The starting design was a 124-residue nanobody (VHH) modelled against the double-stranded RNA-binding domain of rice endoribonuclease Dicer homolog 3b. All structures and binding effects described here were predicted by computation, not measured in a laboratory.

Target sequence: LALPPYRELLELCSHIGCFLNSKCTSKGEEVIIEMSLQLRDELLVAQGHDRNKKRAKAKAASRILADLKQ

Starting nanobody: EVQLLESGGGEVQPGGSLRLSCAASGFTFSDYYMSWYRQAPGKQREWVSIIFLNGRTAYAESVKGRFTISRDNAKNTLYLQMSSLRAEDTAVYYCARLVYVYTPDGRGEIVPYWGQGTLVTVKP

The predicted pose of the binder on its target:
Amino acid sequence: LALPPYRELLELCSHIGCFLNSKCTSKGEEVIIEMSLQLRDELLVAQGHDRNKKRAKAKAASRILADLKQ
Amino acid sequence: EVQLLESGGGEVQPGGSLRLSCAASGFTFSDYYMSWYRQAPGKQREWVSIIFLNGRTAYAESVKGRFTISRDNAKNTLYLQMSSLRAEDTAVYYCARLVYVYTPDGRGEIVPYWGQGTLVTVKP
Repeated sequence: LALPPYRELLELCSHIGCFLNSKCTSKGEEVIIEMSLQLRDELLVAQGHDRNKKRAKAKAASRILADLKQ
Repeated sequence: EVQLLESGGGEVQPGGSLRLSCAASGFTFSDYYMSWYRQAPGKQREWVSIIFLNGRTAYAESVKGRFTISRDNAKNTLYLQMSSLRAEDTAVYYCARLVYVYTPDGRGEIVPYWGQGTLVTVKP
């Protein structure tokens, strides 16, 4: 199951017309997730780094959500 | 008790403008994403626009460039400025508060709270 920050973002996108993409790459023992959310005239991009892919996604999603909430 | 009261609907000619308002009460307005949806006769309710806590906005493609969402947190009021109206914009417009709700199993979902709606009619 997706961790809460990522699940929140997925749920938001299912209710509105925003597109969420993620790209996963590896660097040694770490996973790097680059997550992007396409808004009207703006692309929000954030990265999450963790040894665990789910936590890396959660970190990236949390940063996008923080930007939307700040 | 949460309340959302829409107003400002009415009849308008094509190309005209209307400003919808949504008065909110029963919750801390500034803490929530606010959005507009609409429902045309015989169709499903569709998303129109959202305003995030930081003032960023997003719009459905069909209204992009013609509608502007805004909020006044001091007045607990959400707005939708509509311009260049077309016959296909005819619908009941709903104010909505979007809340992400956690469930005990660690899942969650967005739960909308709906207003009563205000009718916008764009004459053919």

Residues are numbered sequentially along each chain, not by an antibody scheme. The nanobody's CDR3 lay along a target helix, with Y100 against target R7 and E8, and I110 against target E11, L12 and H15. Framework residues Y37 and W47 met target H15 and I16, respectively. CDR2 covered the end of another target helix, at D67 to K69, and a target loop carrying L39, R40 and E42. From CDR1, Y33 reached both helices. Each mutant was made from, and compared with, the best design so far, called the incumbent.

## Mutant 1: Y100K

Y100K replaced the CDR3 tyrosine that rested against target R7 and E8. The variant showed greatly reduced predicted binding, and it could not be placed reliably on the target. Losing the broad ring and bringing a positive charge near target R7 may both have contributed.

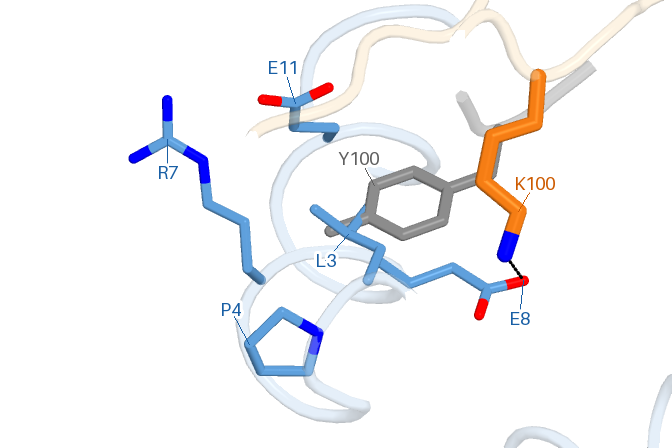
Y100K, with the old side chain in gray, the new one in orange, and target residues including R7, E8 and E11 in blue. Only one of the repeated predictions is pictured each time, with dashes for its possible hydrogen bonds; the text counts only contacts that most of the models share.

## Mutant 2: Y59F

In CDR2, Y59 leaned on target R40, and Y59F removed its hydroxyl. In terms of predicted binding, this was neither a clear gain nor a clear loss, so the tyrosine stayed. Phenylalanine made the same contact, suggesting that the hydroxyl added little.

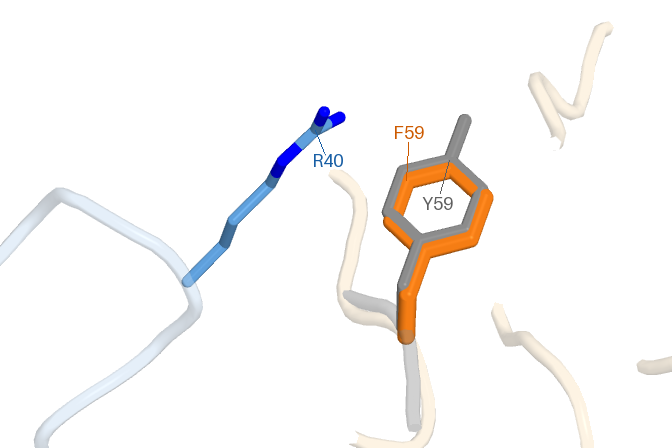
Y59F beside target R40.

## Mutant 3: Y33F

Y33F took the hydroxyl off the CDR1 ring that touched target L12 and K69. The substitution was predicted to make the binder superior to the incumbent, and it was carried forward. F33 kept both contacts and also reached target L68. A wholly nonpolar ring probably suited this patch of leucines and the hydrocarbon stem of a lysine, where a hydroxyl could be costly to shield from water.

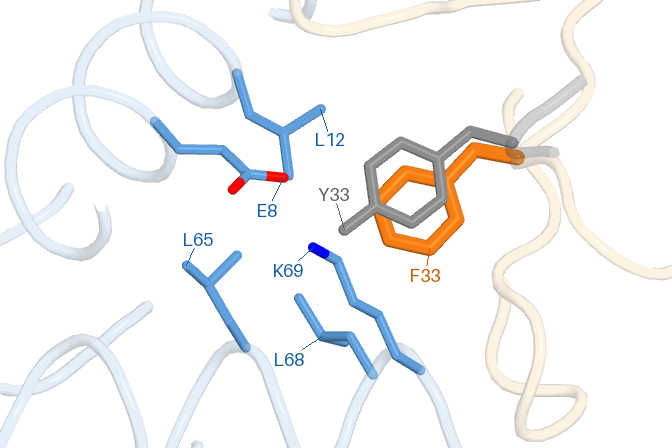
Y33F among target residues including L12, L68 and K69.

## Mutant 4: E109P

E109P put proline at a CDR3 position that only grazed target E11. Against the incumbent, modelled binding was far weaker. P109 still brushed that glutamate, but the binder shifted. Its Y100 left target R7, while its R107 formed a salt bridge with target E8 and came close to the like charge of target K69. Proline's constrained backbone may have distorted the loop.

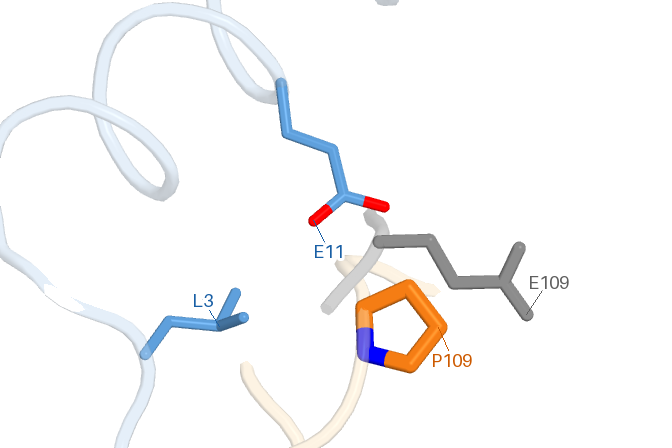
E109P with target L3 and E11.

## Mutant 5: G106E

G106, in CDR3, made only a glancing contact with target A2, and G106E gave it an acidic side chain. The predicted effect was to leave binding about as it was, and the glycine was retained. E106 found no lasting partner on the target, which probably explains why the added charge mattered so little.

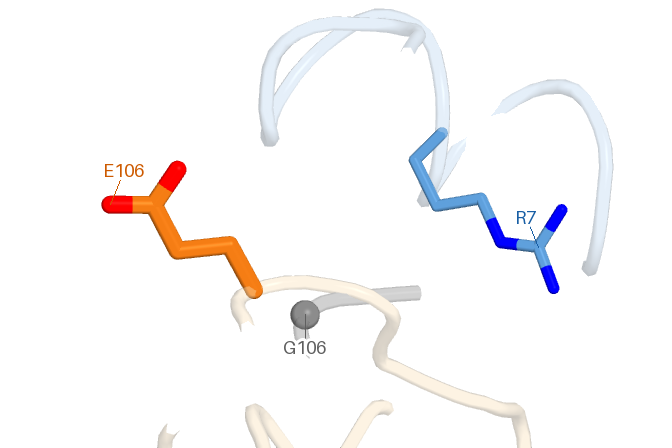
G106E with target R7.

## Mutant 6: F33W

F33W enlarged the CDR1 ring nestled against target L12, L68 and K69. The mutation severely compromised predicted affinity, and no dependable bound arrangement emerged. Taken with the tyrosine result, this suggested a snug nonpolar site that fitted phenylalanine, accepted an extra hydroxyl at a cost, and lacked room for tryptophan.

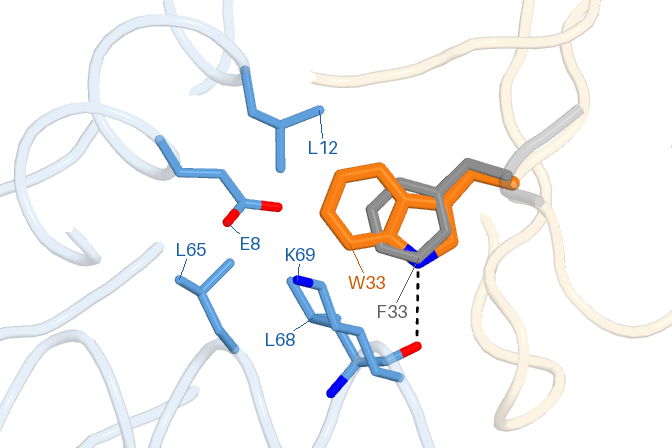
F33W with target L12, L65, L68 and K69.

## Mutant 7: E109F

E109F swapped the CDR3 glutamate that skimmed target E11 for an aromatic residue. The variant showed reduced predicted binding. F109 made no consistent target contact. Elsewhere, binder Y37, Y59 and Y102 picked up packing with target H15, R40 and L3, respectively, while binder Y100 lost target R7. Proline had brought the same loss, so E109 may have helped indirectly, by supporting the shape of CDR3.

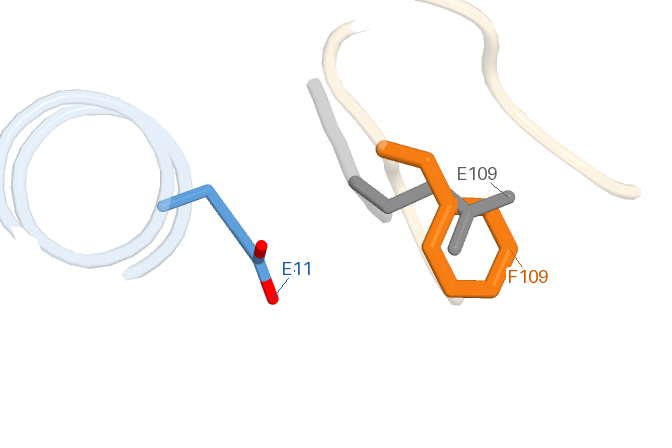
E109F near target E11.

## Mutant 8: I110N

I110 of CDR3 sat against target E11, L12 and H15, and I110N made it polar. In terms of predicted binding, this was a large step backward from the incumbent. The mutant had no convincing position on the target. An amide, which needs hydrogen-bond partners, was probably a poor replacement for a branched hydrocarbon on this face of the helix.

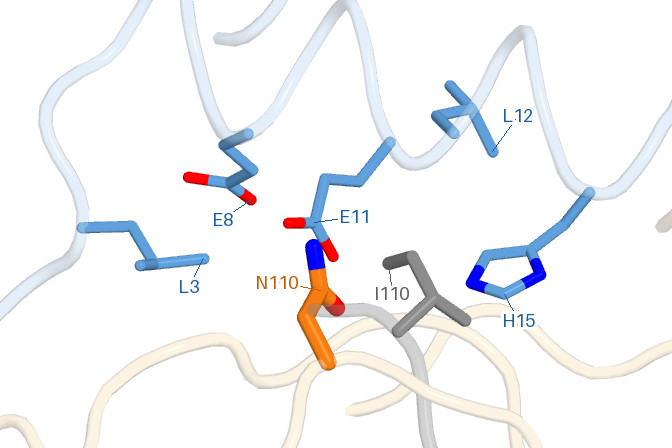
I110N with target residues including E11, L12 and H15.

## Mutant 9: L53I

In CDR2, L53 touched target K69 and shared a backbone-to-backbone hydrogen bond with target L68. L53I moved the side chain's branch point closer to the backbone. By prediction, this made the binder superior to the incumbent, and it was kept alongside Y33F.

I53 preserved both interactions. The gains appeared farther along CDR2, where T57 formed a main-chain hydrogen bond with target R40, and binder Y59 regained its original packing against that arginine. Isoleucine restricts backbone motion more than leucine does, and may have steadied the loop in a favorable shape.

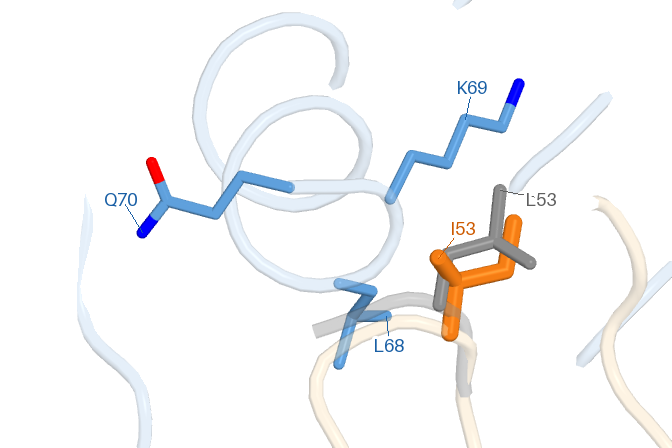
L53I next to target L68, K69 and Q70.

## Mutant 10: V99P

V99P changed a CDR3 valine that had no persistent contact with the target. Relative to the incumbent, computed binding was much weaker. P99 touched target E8, and binder W47 and F52 gained contacts with target R40 and L12. However, binder F52 left target I16, binder R56 left target L39, and binder T57 lost its bond to target R40. Proline may have altered how the whole binder sat, at a cost the new contacts could not repay.

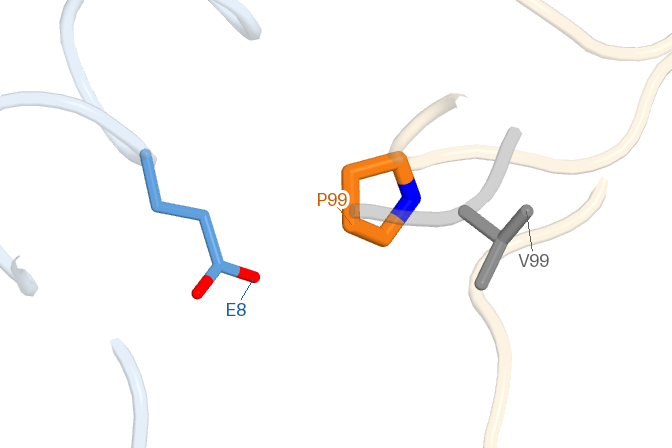
V99P with target E8.

## Mutant 11: V101G

V101G removed the side chain of another CDR3 valine without a regular target partner. Its predicted effect on binding was to weaken it sharply. G101 also lacked a partner, yet contacts changed across the interface. Binder N54 and Y100 gained packing with target D67 and L3, while binder F52 and T57 lost their hold on target I16 and R40. Flexible glycine may have loosened a loop that valine had braced.

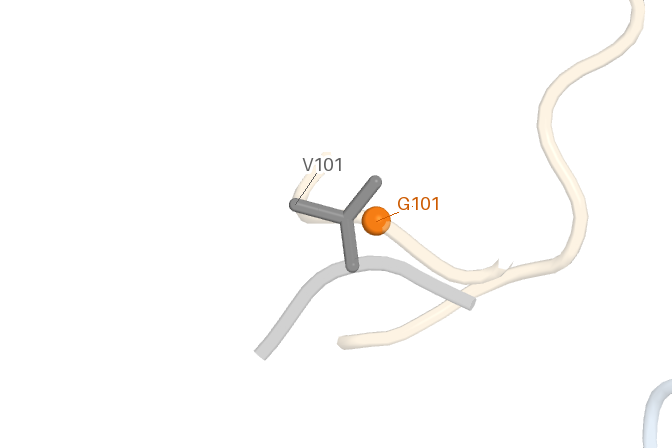
V101G, with no target residue near enough to be drawn.

## Mutant 12: R56K

R56, in CDR2, lay against target L39 and E42 and formed salt bridges with target E42 and D67. R56K kept the positive charge on a smaller group. The mutation boosted predicted affinity and joined Y33F+L53I in the incumbent. K56 had the same packing partners and salt bridges, so the contacts did not explain the gain. Lysine's compact tip may simply have fitted better between the two acids.

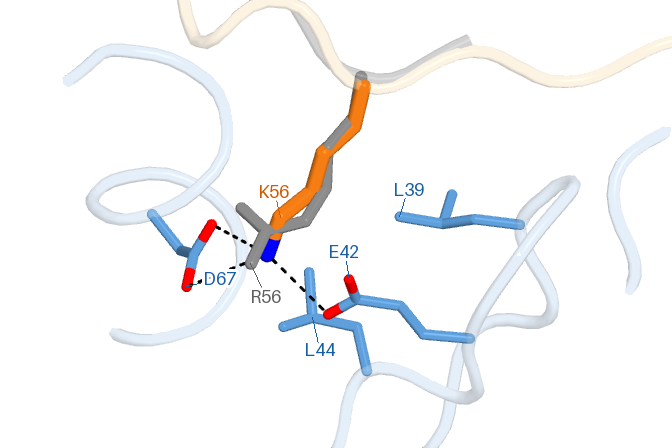
R56K among target L39, E42, L44 and D67.

## Mutant 13: E109P

E109P was next made on the Y33F+L53I+R56K background, where binder E109 still only brushed target E11. The variant showed greatly reduced binding in the prediction. P109 kept that faint contact, and binder Y100 gained a hydrogen bond to target E8, neither of which accounted for the drop. A large penalty on both backgrounds pointed to a backbone poorly suited to proline.

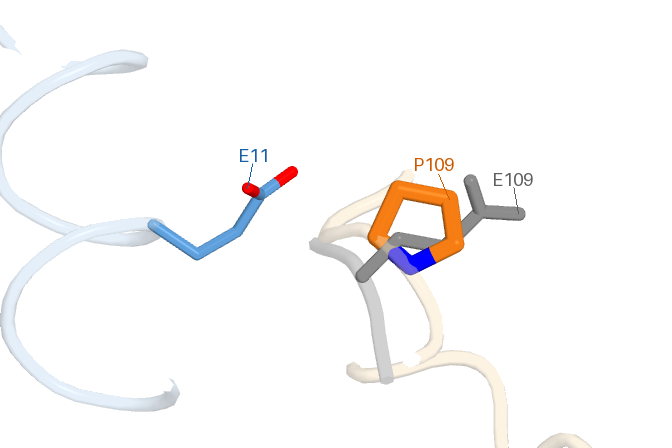
E109P near target E11.

## Mutant 14: I110R

I110R placed a long, charged side chain where the CDR3 isoleucine met target E11, L12 and H15. For predicted binding, it was a major step backward, and the modelling gave no trustworthy complex. Although target E11 offered an opposite charge, any attraction apparently could not make up for the loss of compact nonpolar packing.

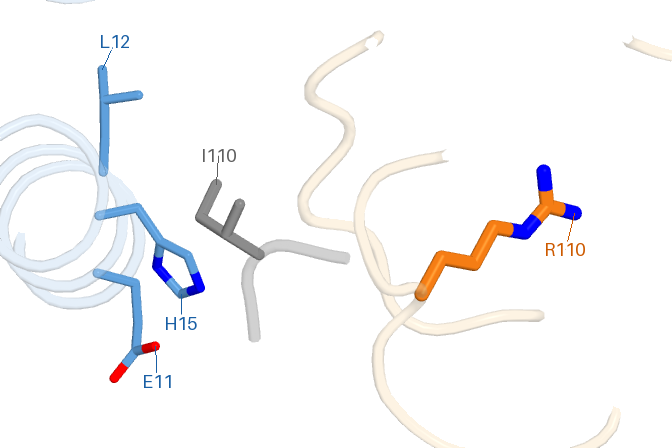
I110R laid onto the earlier design's pose, with target E11, L12 and H15.

## Mutant 15: I110G

I110G deleted that same side chain from its seat on target E11, L12 and H15. The resulting binder was predicted to be far inferior to the incumbent. G110 had no stable target contact. Binder F52 and Y100 took up contacts with target L12 and H15, but F52 left target I16, and CDR2 lost hydrogen bonds to target D67 and R40. With asparagine, arginine and glycine all faring badly, isoleucine looked like a hydrophobic anchor.

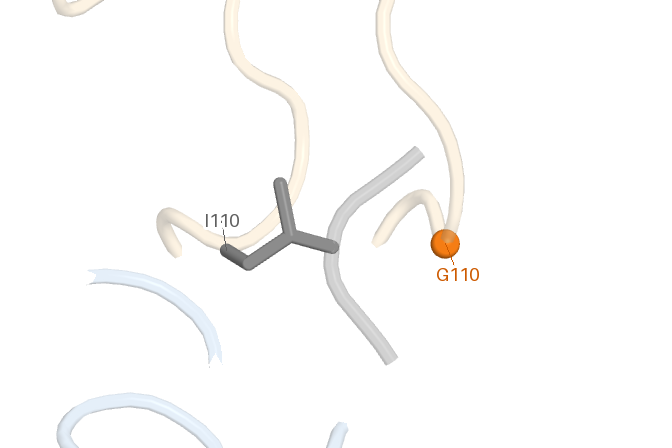
I110G with the old binder laid onto the new pose and no target residue close enough to be drawn.

## Mutant 16: I53Y

I53Y introduced a large ring at the CDR2 position that touched target K69 and bonded to the backbone of target L68. Compared with the incumbent, predicted binding was far weaker. The mutant's placement on the target was uncertain, leaving no contacts to interpret. Tyrosine may have been too bulky, or may have failed to hold the loop as isoleucine did.

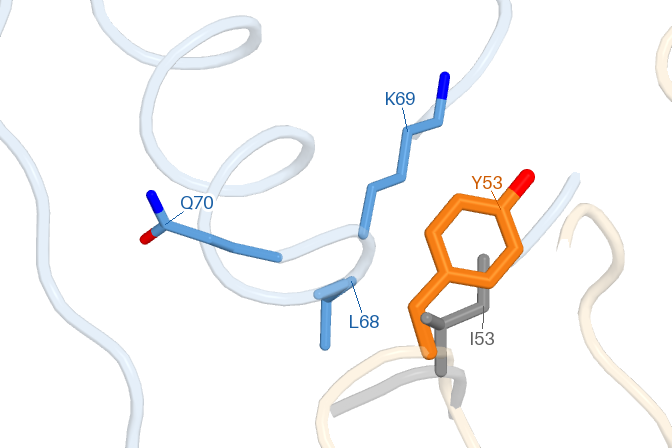
I53Y beside target L68, K69 and Q70.

## Mutant 17: I53Q

I53Q replaced the same isoleucine, beside target L68 and K69, with a flexible polar residue. Its computed effect was to weaken binding greatly. Q53 kept both local interactions, but binder F52 traded target I16 for L12, and binder N54 and T57 lost hydrogen bonds to target D67 and R40. Leucine, isoleucine and glutamine thus shared their direct contacts but fared differently, suggesting that this position acted through the shape of CDR2.

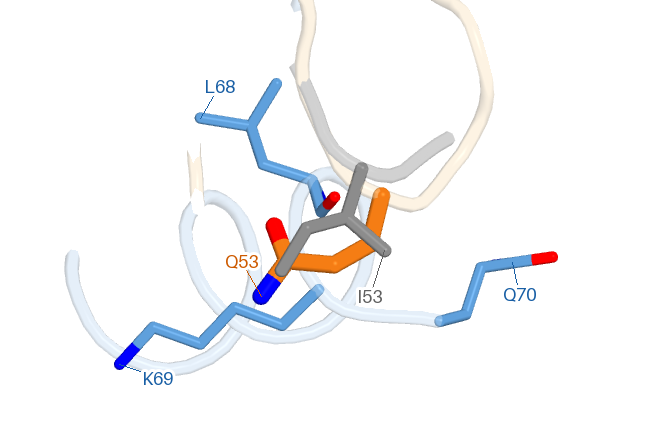
I53Q with target L68, K69 and Q70.

## The resulting design

The best design was Y33F+L53I+R56K. It was predicted to bind far better than the starting nanobody, and its interface was modelled with confidence.

Final sequence: EVQLLESGGGEVQPGGSLRLSCAASGFTFSDYFMSWYRQAPGKQREWVSIIFINGKTAYAESVKGRFTISRDNAKNTLYLQMSSLRAEDTAVYYCARLVYVYTPDGRGEIVPYWGQGTLVTVKP

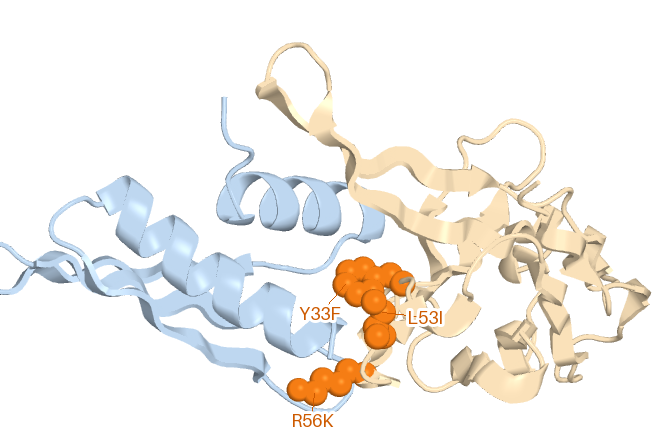
The whole final complex, with the target in pale blue, the binder in pale orange, and the Y33F+L53I+R56K side chains as orange spheres.

## What this target wants from a binder

The predictions favored a closely fitted nonpolar center. Binder position 33 did best with phenylalanine against target L12, L68 and K69, and position 110 with isoleucine against target E11, L12 and H15. Binder W47, I50 and F52 covered target I16, although they were never varied. At binder position 100, beside target E8 and E11, tyrosine was strongly preferred to lysine.

In CDR2, the predictions favored isoleucine at 53 and lysine at 56, the latter bridging target E42 and D67. Hydrogen bonds from binder I53, N54 and T57 to the target backbone accompanied this arrangement, and either tyrosine or phenylalanine served at binder position 59.

The predictions argued against tryptophan at binder position 33, bulky or polar residues at 53, and polar, charged or absent side chains at 110. They also disfavored proline at 99 or 109, phenylalanine at 109 and glycine at 101. Those CDR3 positions scarcely met the target, but probably maintained the loop shape on which their neighbors' contacts depended.